# Minibinder design against a bacterial RelE/StbE toxin

The target is the bacterial RelE/StbE replicon stabilization toxin.

Target sequence: MFDFQIAETKNFQKIKQSIDKNVYDKIVNIVYPQLRSNPYFGTNIKKLKGKFEGYYRYRVGNYRLFYLIEDEKVLIVVTDFRHRQNAYG

Starting binder sequence: DVKKLKDKLKKLKDKLKKMKDTIYGGLESAKSDMRSLRKFAHSLSKFKAEVEEDYKGILSKKQKDDFMKNIASLFKDIFIYYDYAKKLGQ

All structures and binding effects described here are computational predictions, with no experimental measurement behind them.

Candidate 1. Replacing binder Glu50 with Leu leaves predicted binding essentially unchanged. Glu50, in helix 2, only grazes target Lys49, and Leu finds no lasting partner, which suggests the position contributes little. Binder His42 also loses its hydrogen bond to target Asp71, at no evident cost. The starting sequence remains the best design so far.

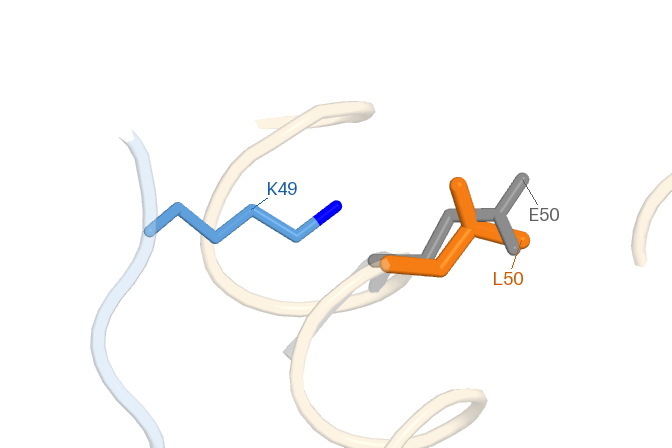
Binder Glu50 to Leu near target Lys49, with the old side chain in gray, the new one in orange and target residues in blue. Here and below, any dashes link polar atoms that lie close in one sampled model; some don't hold up in repeat predictions, and the text doesn't count them.

Candidate 2. Phe75 to Leu, in binder helix 3, is predicted to be tolerated, without a gain. Phe lies against target Tyr40 and Phe41, whereas the smaller Leu reaches only Phe41. Packing shifts around it: binder Ile71 and Ala72 leave Phe41, while binder Leu44 and Ser45 meet it. These new contacts may offset the losses. Phe75 stays.

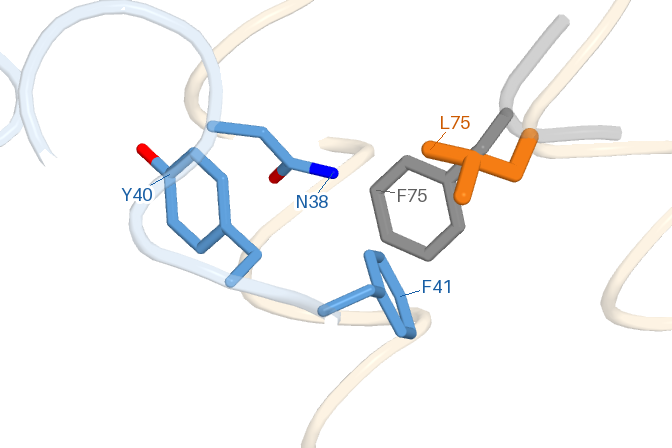
Binder Phe75 to Leu, with target Asn38, Tyr40 and Phe41.

Candidate 3. With binder Ala41 changed to Trp, the design underperforms badly in silico. The Ala methyl group on helix 2 sits against target Phe2 and Tyr40, and the Trp variant yields no reliable bound arrangement. The likely reason is that a large indole ring cannot fit where the helix approaches the target so closely. Ala41 is kept.

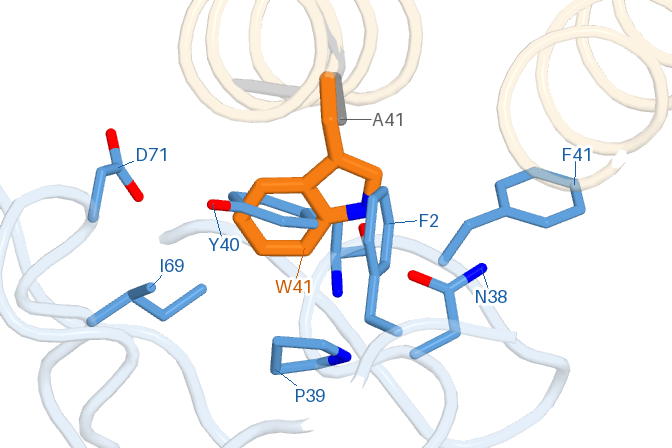
Binder Ala41 to Trp, superimposed on the earlier design's pose, with target residues including Phe2, Tyr40 and Phe41.

Candidate 4. Ile78 to Arg in binder helix 3 is predicted to be severely damaging. Ile makes a nonpolar contact with target Phe2, but with Arg the complex cannot be modelled with confidence. A long, charged side chain is probably a poor substitute against this hydrophobic spot, and the replacement is dropped.

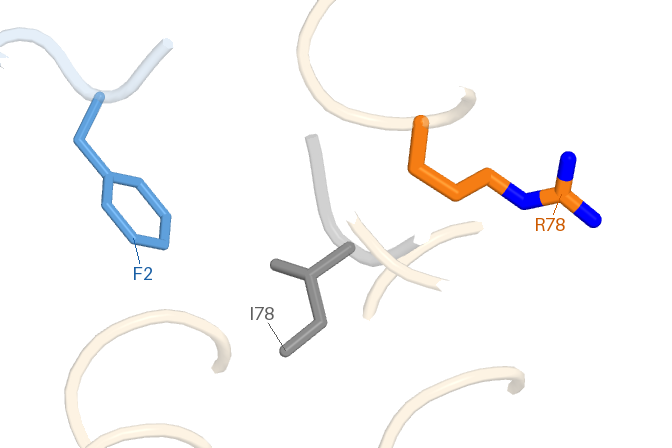
Binder Ile78 to Arg, overlaid on the earlier design's pose, beside target Phe2.

Candidate 5. Changing binder Tyr82 to Met sharply reduces predicted binding. From helix 3, Tyr rests on target Phe2 and Asp3 and forms a hydrogen bond with Asp3. The Met variant has no dependable placement on the target. Met is hydrophobic but lacks both the ring and the hydroxyl, and either loss could matter. Tyr82 stays.

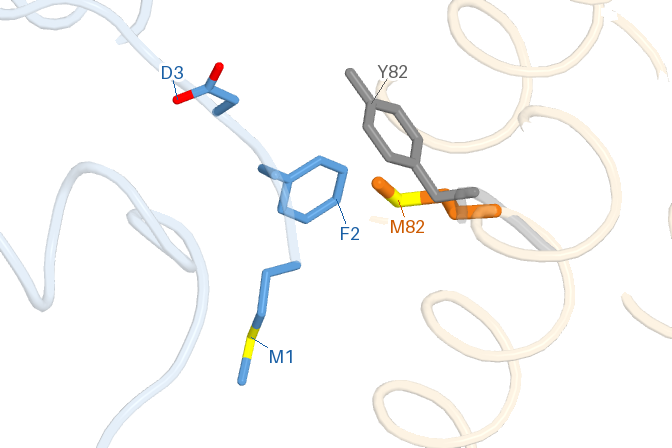
Binder Tyr82 to Met, with target Met1, Phe2 and Asp3.

Candidate 6. Binder Glu50 to Thr performs on a par with the best design so far in silico. Like Glu, Thr only brushes target Lys49, so the negative charge here appears dispensable. The replacement is not carried forward.

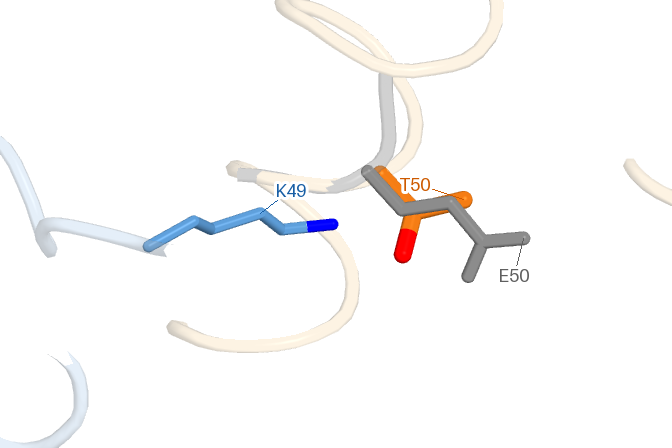
Binder Glu50 to Thr near target Lys49.

Candidate 7. Predicted binding is about the same when His42, in binder helix 2, becomes Val. His lies against target Tyr40 and hydrogen-bonds to target Asp71. Val keeps the Tyr40 contact but cannot make the bond, and binder Ser45 loses its packing against target Tyr56. Neither loss seems important, and His42 remains.

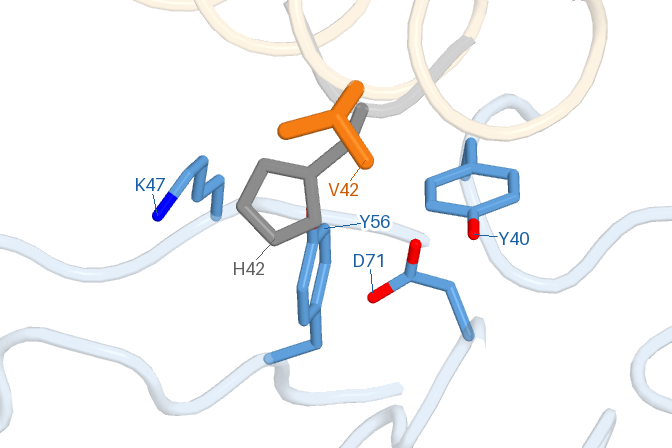
Binder His42 to Val, with target Tyr40, Lys47, Tyr56 and Asp71.

Candidate 8. Arg38 to Lys, in binder helix 2, underperforms by a wide margin in silico. Arg lies across target Phe2, Phe4 and Val74, hydrogen-bonds to the backbone of target Asp71, and has a backbone hydrogen bond with target Tyr40. With Lys, no trustworthy complex emerges. Positive charge alone is apparently insufficient, perhaps because Lys lacks the reach and flat, hydrogen-bonding guanidinium group of Arg. Arg38 is retained.

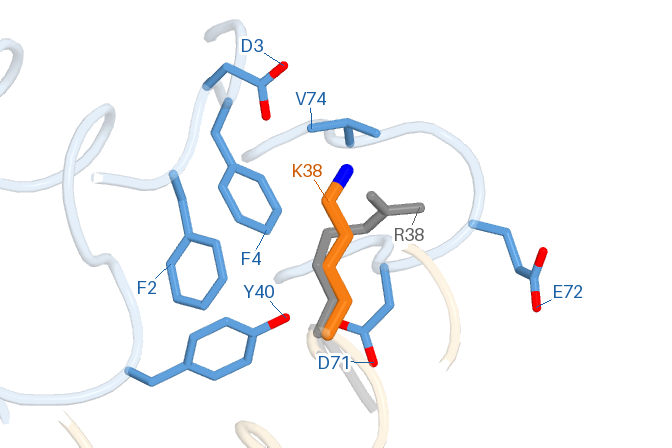
Binder Arg38 to Lys, superimposed on the earlier design's pose, with target residues including Phe2, Phe4, Tyr40, Asp71 and Val74.

Candidate 9. Replacing binder Ser45 with Tyr is predicted to be highly damaging. Ser, on helix 2, fits against target Tyr40 and Tyr56 and hydrogen-bonds to the latter. The Tyr variant cannot be placed reliably. Although it keeps a hydroxyl, its ring probably crowds the target's own tyrosines. Ser45 stays.

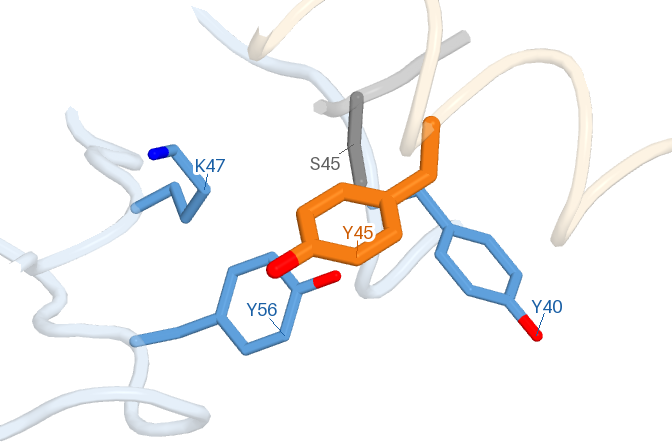
Binder Ser45 to Tyr, with target Tyr40, Lys47 and Tyr56.

Candidate 10. Binder Glu50 to Ala is predicted to be neutral. Ala has the same marginal contact with target Lys49 as Glu. Together with the Leu and Thr results, this suggests a peripheral position where size and polarity matter little. The best design so far keeps Glu50.

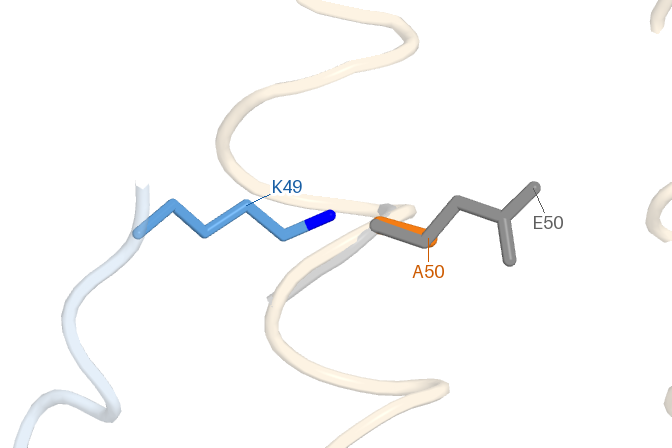
Binder Glu50 to Ala near target Lys49.

Candidate 11. Predicted binding falls steeply with binder Tyr82 changed to Arg. In principle Arg could pair with target Asp3, but no credible complex takes the place of Tyr's contacts with target Phe2 and Asp3. Since Met also fares poorly, the site seems to prefer an aromatic ring and hydroxyl to a flexible chain. The replacement is discarded.

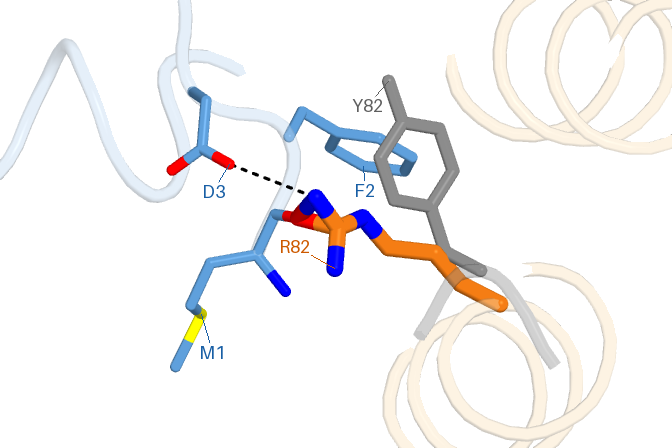
Binder Tyr82 to Arg, with target Met1, Phe2 and Asp3.

Candidate 12. Phe79 to Gly, in binder helix 3, outperforms the best design so far in silico. Phe touches target Met1, Phe2 and Asn38, while Gly only skims Met1. Binder Tyr82 now packs against Met1, and binder His42 loses its hydrogen bond to target Asp71. The contacts do not readily explain the gain, though the Phe ring may have been an awkward fit. Gly79 is carried forward.

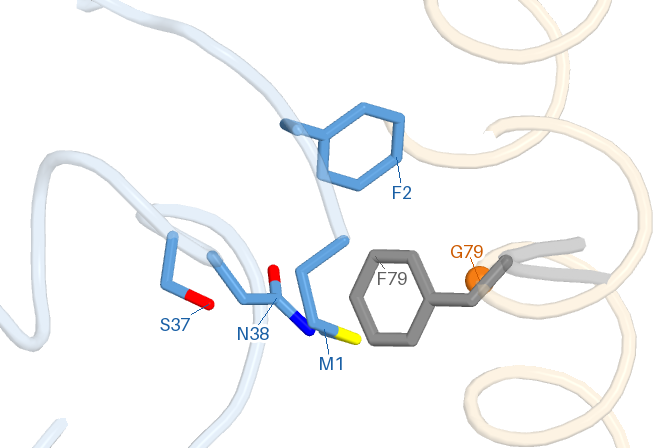
Binder Phe79 to Gly, with target Met1, Phe2, Ser37 and Asn38.

Candidate 13. Changing binder Asp54 to Ala greatly reduces predicted binding. Asp, on helix 2, forms a salt bridge with target Lys49, whereas Ala has no stable contact. Binder Lys46 also loses its packing on target Lys47, as does binder Tyr82 on target Met1. The missing charge pair is the most direct explanation, since this stretch of the target is rich in lysine. Asp54 is kept.

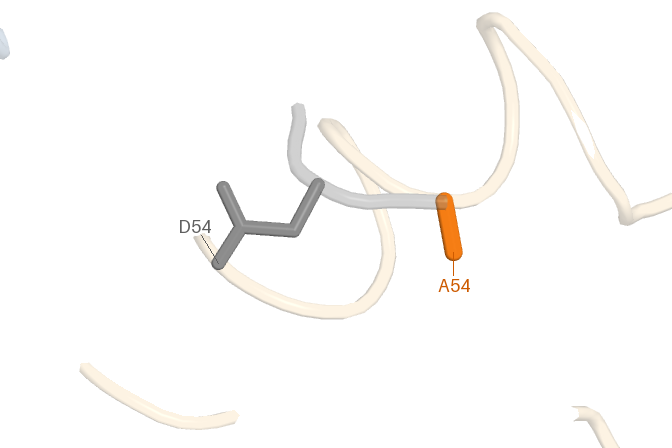
Binder Asp54 to Ala, with the old binder overlaid on the new pose and no target residue near enough to be drawn.

Candidate 14. Lys48 to Ile, in binder helix 2, is predicted to be advantageous. Both side chains lie against target Phe41, but Ile offers a wholly nonpolar surface, which plausibly suits the ring better. Binder Phe75 gains contact with target Asn38. The Lys47 and Met1 contacts lost in candidate 13 are lost here too, so they are unlikely to explain that earlier decline. The best design so far now has Ile48 and Gly79.

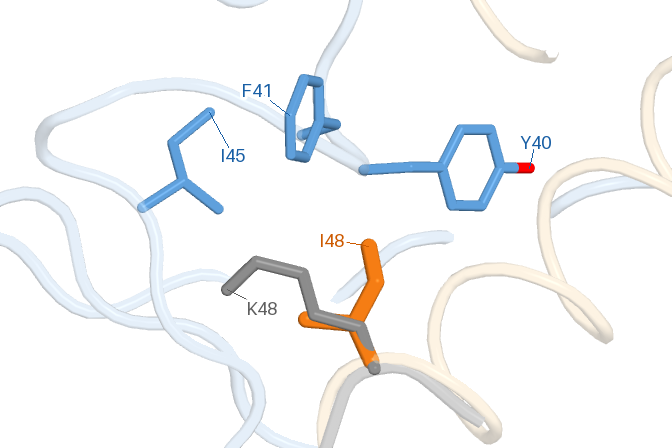
Binder Lys48 to Ile, with target Tyr40, Phe41 and Ile45.

Candidate 15. Predicted binding improves when binder Lys46 becomes Asp. The Lys on helix 2 hardly meets target Lys47, which has the same charge, whereas Asp forms a salt bridge with it. Binder His42 gains a hydrogen bond to Lys47 and packing on target Tyr40, while binder Phe75 leaves target Asn38. Turning repulsion into attraction probably accounts for the gain. Asp46 joins Ile48 and Gly79.

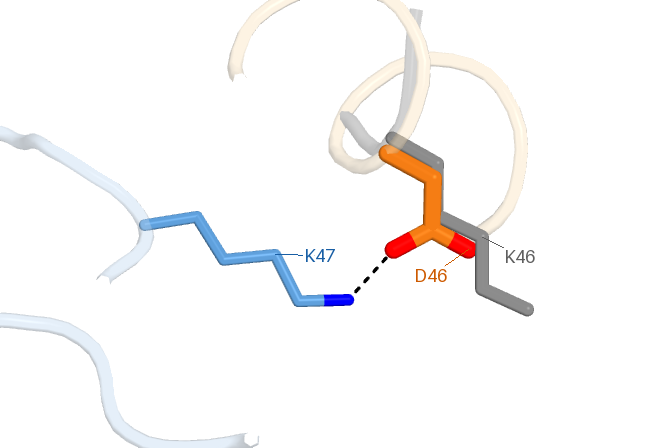
Binder Lys46 to Asp beside target Lys47.

Candidate 16. Binder Gly79 to Ile leaves predicted binding roughly where it was. Unlike Gly, Ile packs against target Met1 and Phe2, and binder Lys86 gains a hydrogen bond to the Met1 backbone. However, binder Tyr82 loses its bond and packing with target Asp3, and binder Ser45 leaves target Tyr40. The changes may cancel out. The position evidently has room for a side chain, but Gly79 stays.

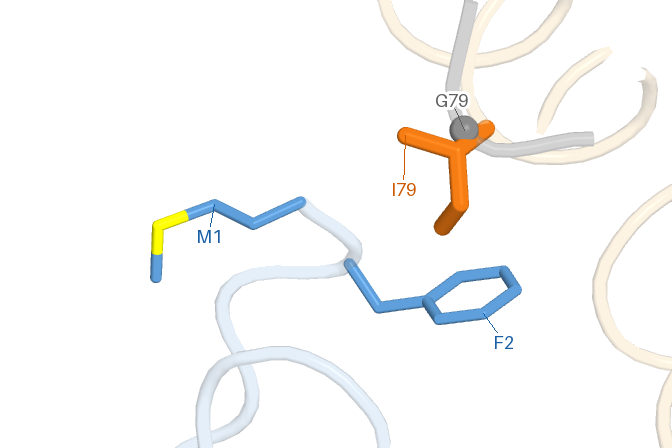
Binder Gly79 to Ile, with target Met1 and Phe2.

Candidate 17. Binder Arg38 to Glu is predicted to be strongly damaging. Of Arg's contacts, Glu keeps only the packing on target Phe2, losing target Phe4, Val74, Tyr40 and Asp71. Other interactions go too, including the hydrogen bond from binder Tyr82 to target Asp3. A negative charge near target Asp71 and Glu72 is probably unfavorable, and the Lys result suggests that Arg's shape matters as well. Arg38 remains.

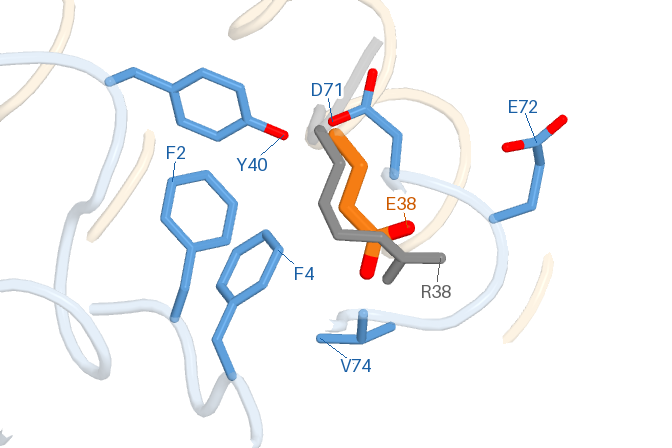
Binder Arg38 to Glu, with target Phe2, Phe4, Tyr40, Asp71, Glu72 and Val74.

Candidate 18. Replacing binder His42 with Asn is predicted to be tolerated, with no clear benefit. In this background, His packs on target Tyr40 and Asp71 and hydrogen-bonds to Asp71 and target Lys47. Asn retains only the Tyr40 contact. As with Val, the polar interactions appear optional. His42 is kept.

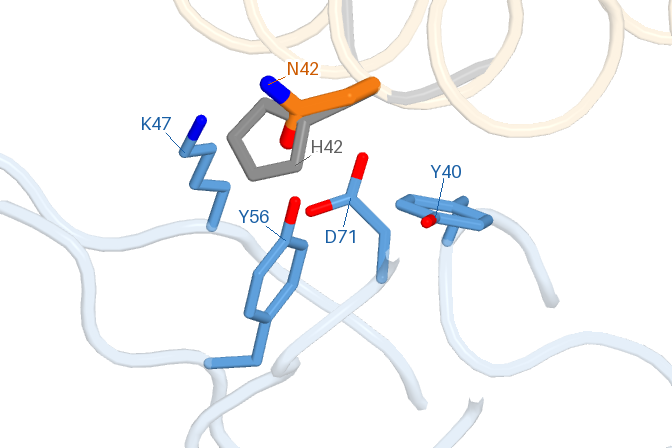
Binder His42 to Asn, with target Tyr40, Lys47, Tyr56 and Asp71.

## The final design

The best design overall is candidate 15, which combines Lys46 to Asp, Lys48 to Ile and Phe79 to Gly. It far outperforms the starting binder in silico, and its interface is predicted with confidence.

Final binder sequence: DVKKLKDKLKKLKDKLKKMKDTIYGGLESAKSDMRSLRKFAHSLSDFIAEVEEDYKGILSKKQKDDFMKNIASLFKDIGIYYDYAKKLGQ

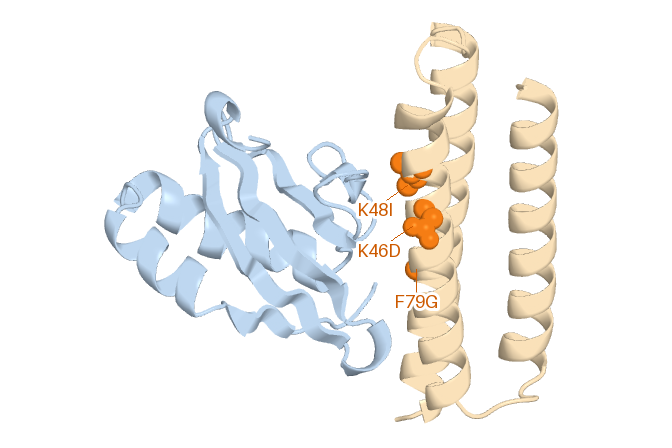
The final complex, with the target in pale blue, the binder in pale orange and the side chains that differ from the start as orange spheres.

## What the target wants from a binder

The predictions favor close, mostly nonpolar packing of binder helices 2 and 3 against target Phe2, Tyr40 and Phe41. Around Phe2, they favor binder Arg38, a hydrophobic residue such as Ile at 78, and Tyr82, which also bonds to target Asp3. Against Phe41, Ile at binder position 48 is preferred to Lys, and either Phe or Leu serves at 75. Small side chains suit binder positions 41 and 45, beside target Tyr40.

Complementary charges are also favored, with binder Asp46 facing target Lys47 and binder Asp54 facing target Lys49. Binder Glu53 pairs with target Lys46, and binder Arg35 and Lys39 with target Glu72, though those binder positions were not varied. Binder positions 42 and 50 accept every replacement tried, and 79 does about equally well with Gly or Ile.

In the binder, the predictions argue against bulky rings at 41 and 45, Phe at 79, positive charge at 46 or 78, removing the acid at 54, and giving up Arg38 or Tyr82, even for a residue of similar charge or hydrophobicity.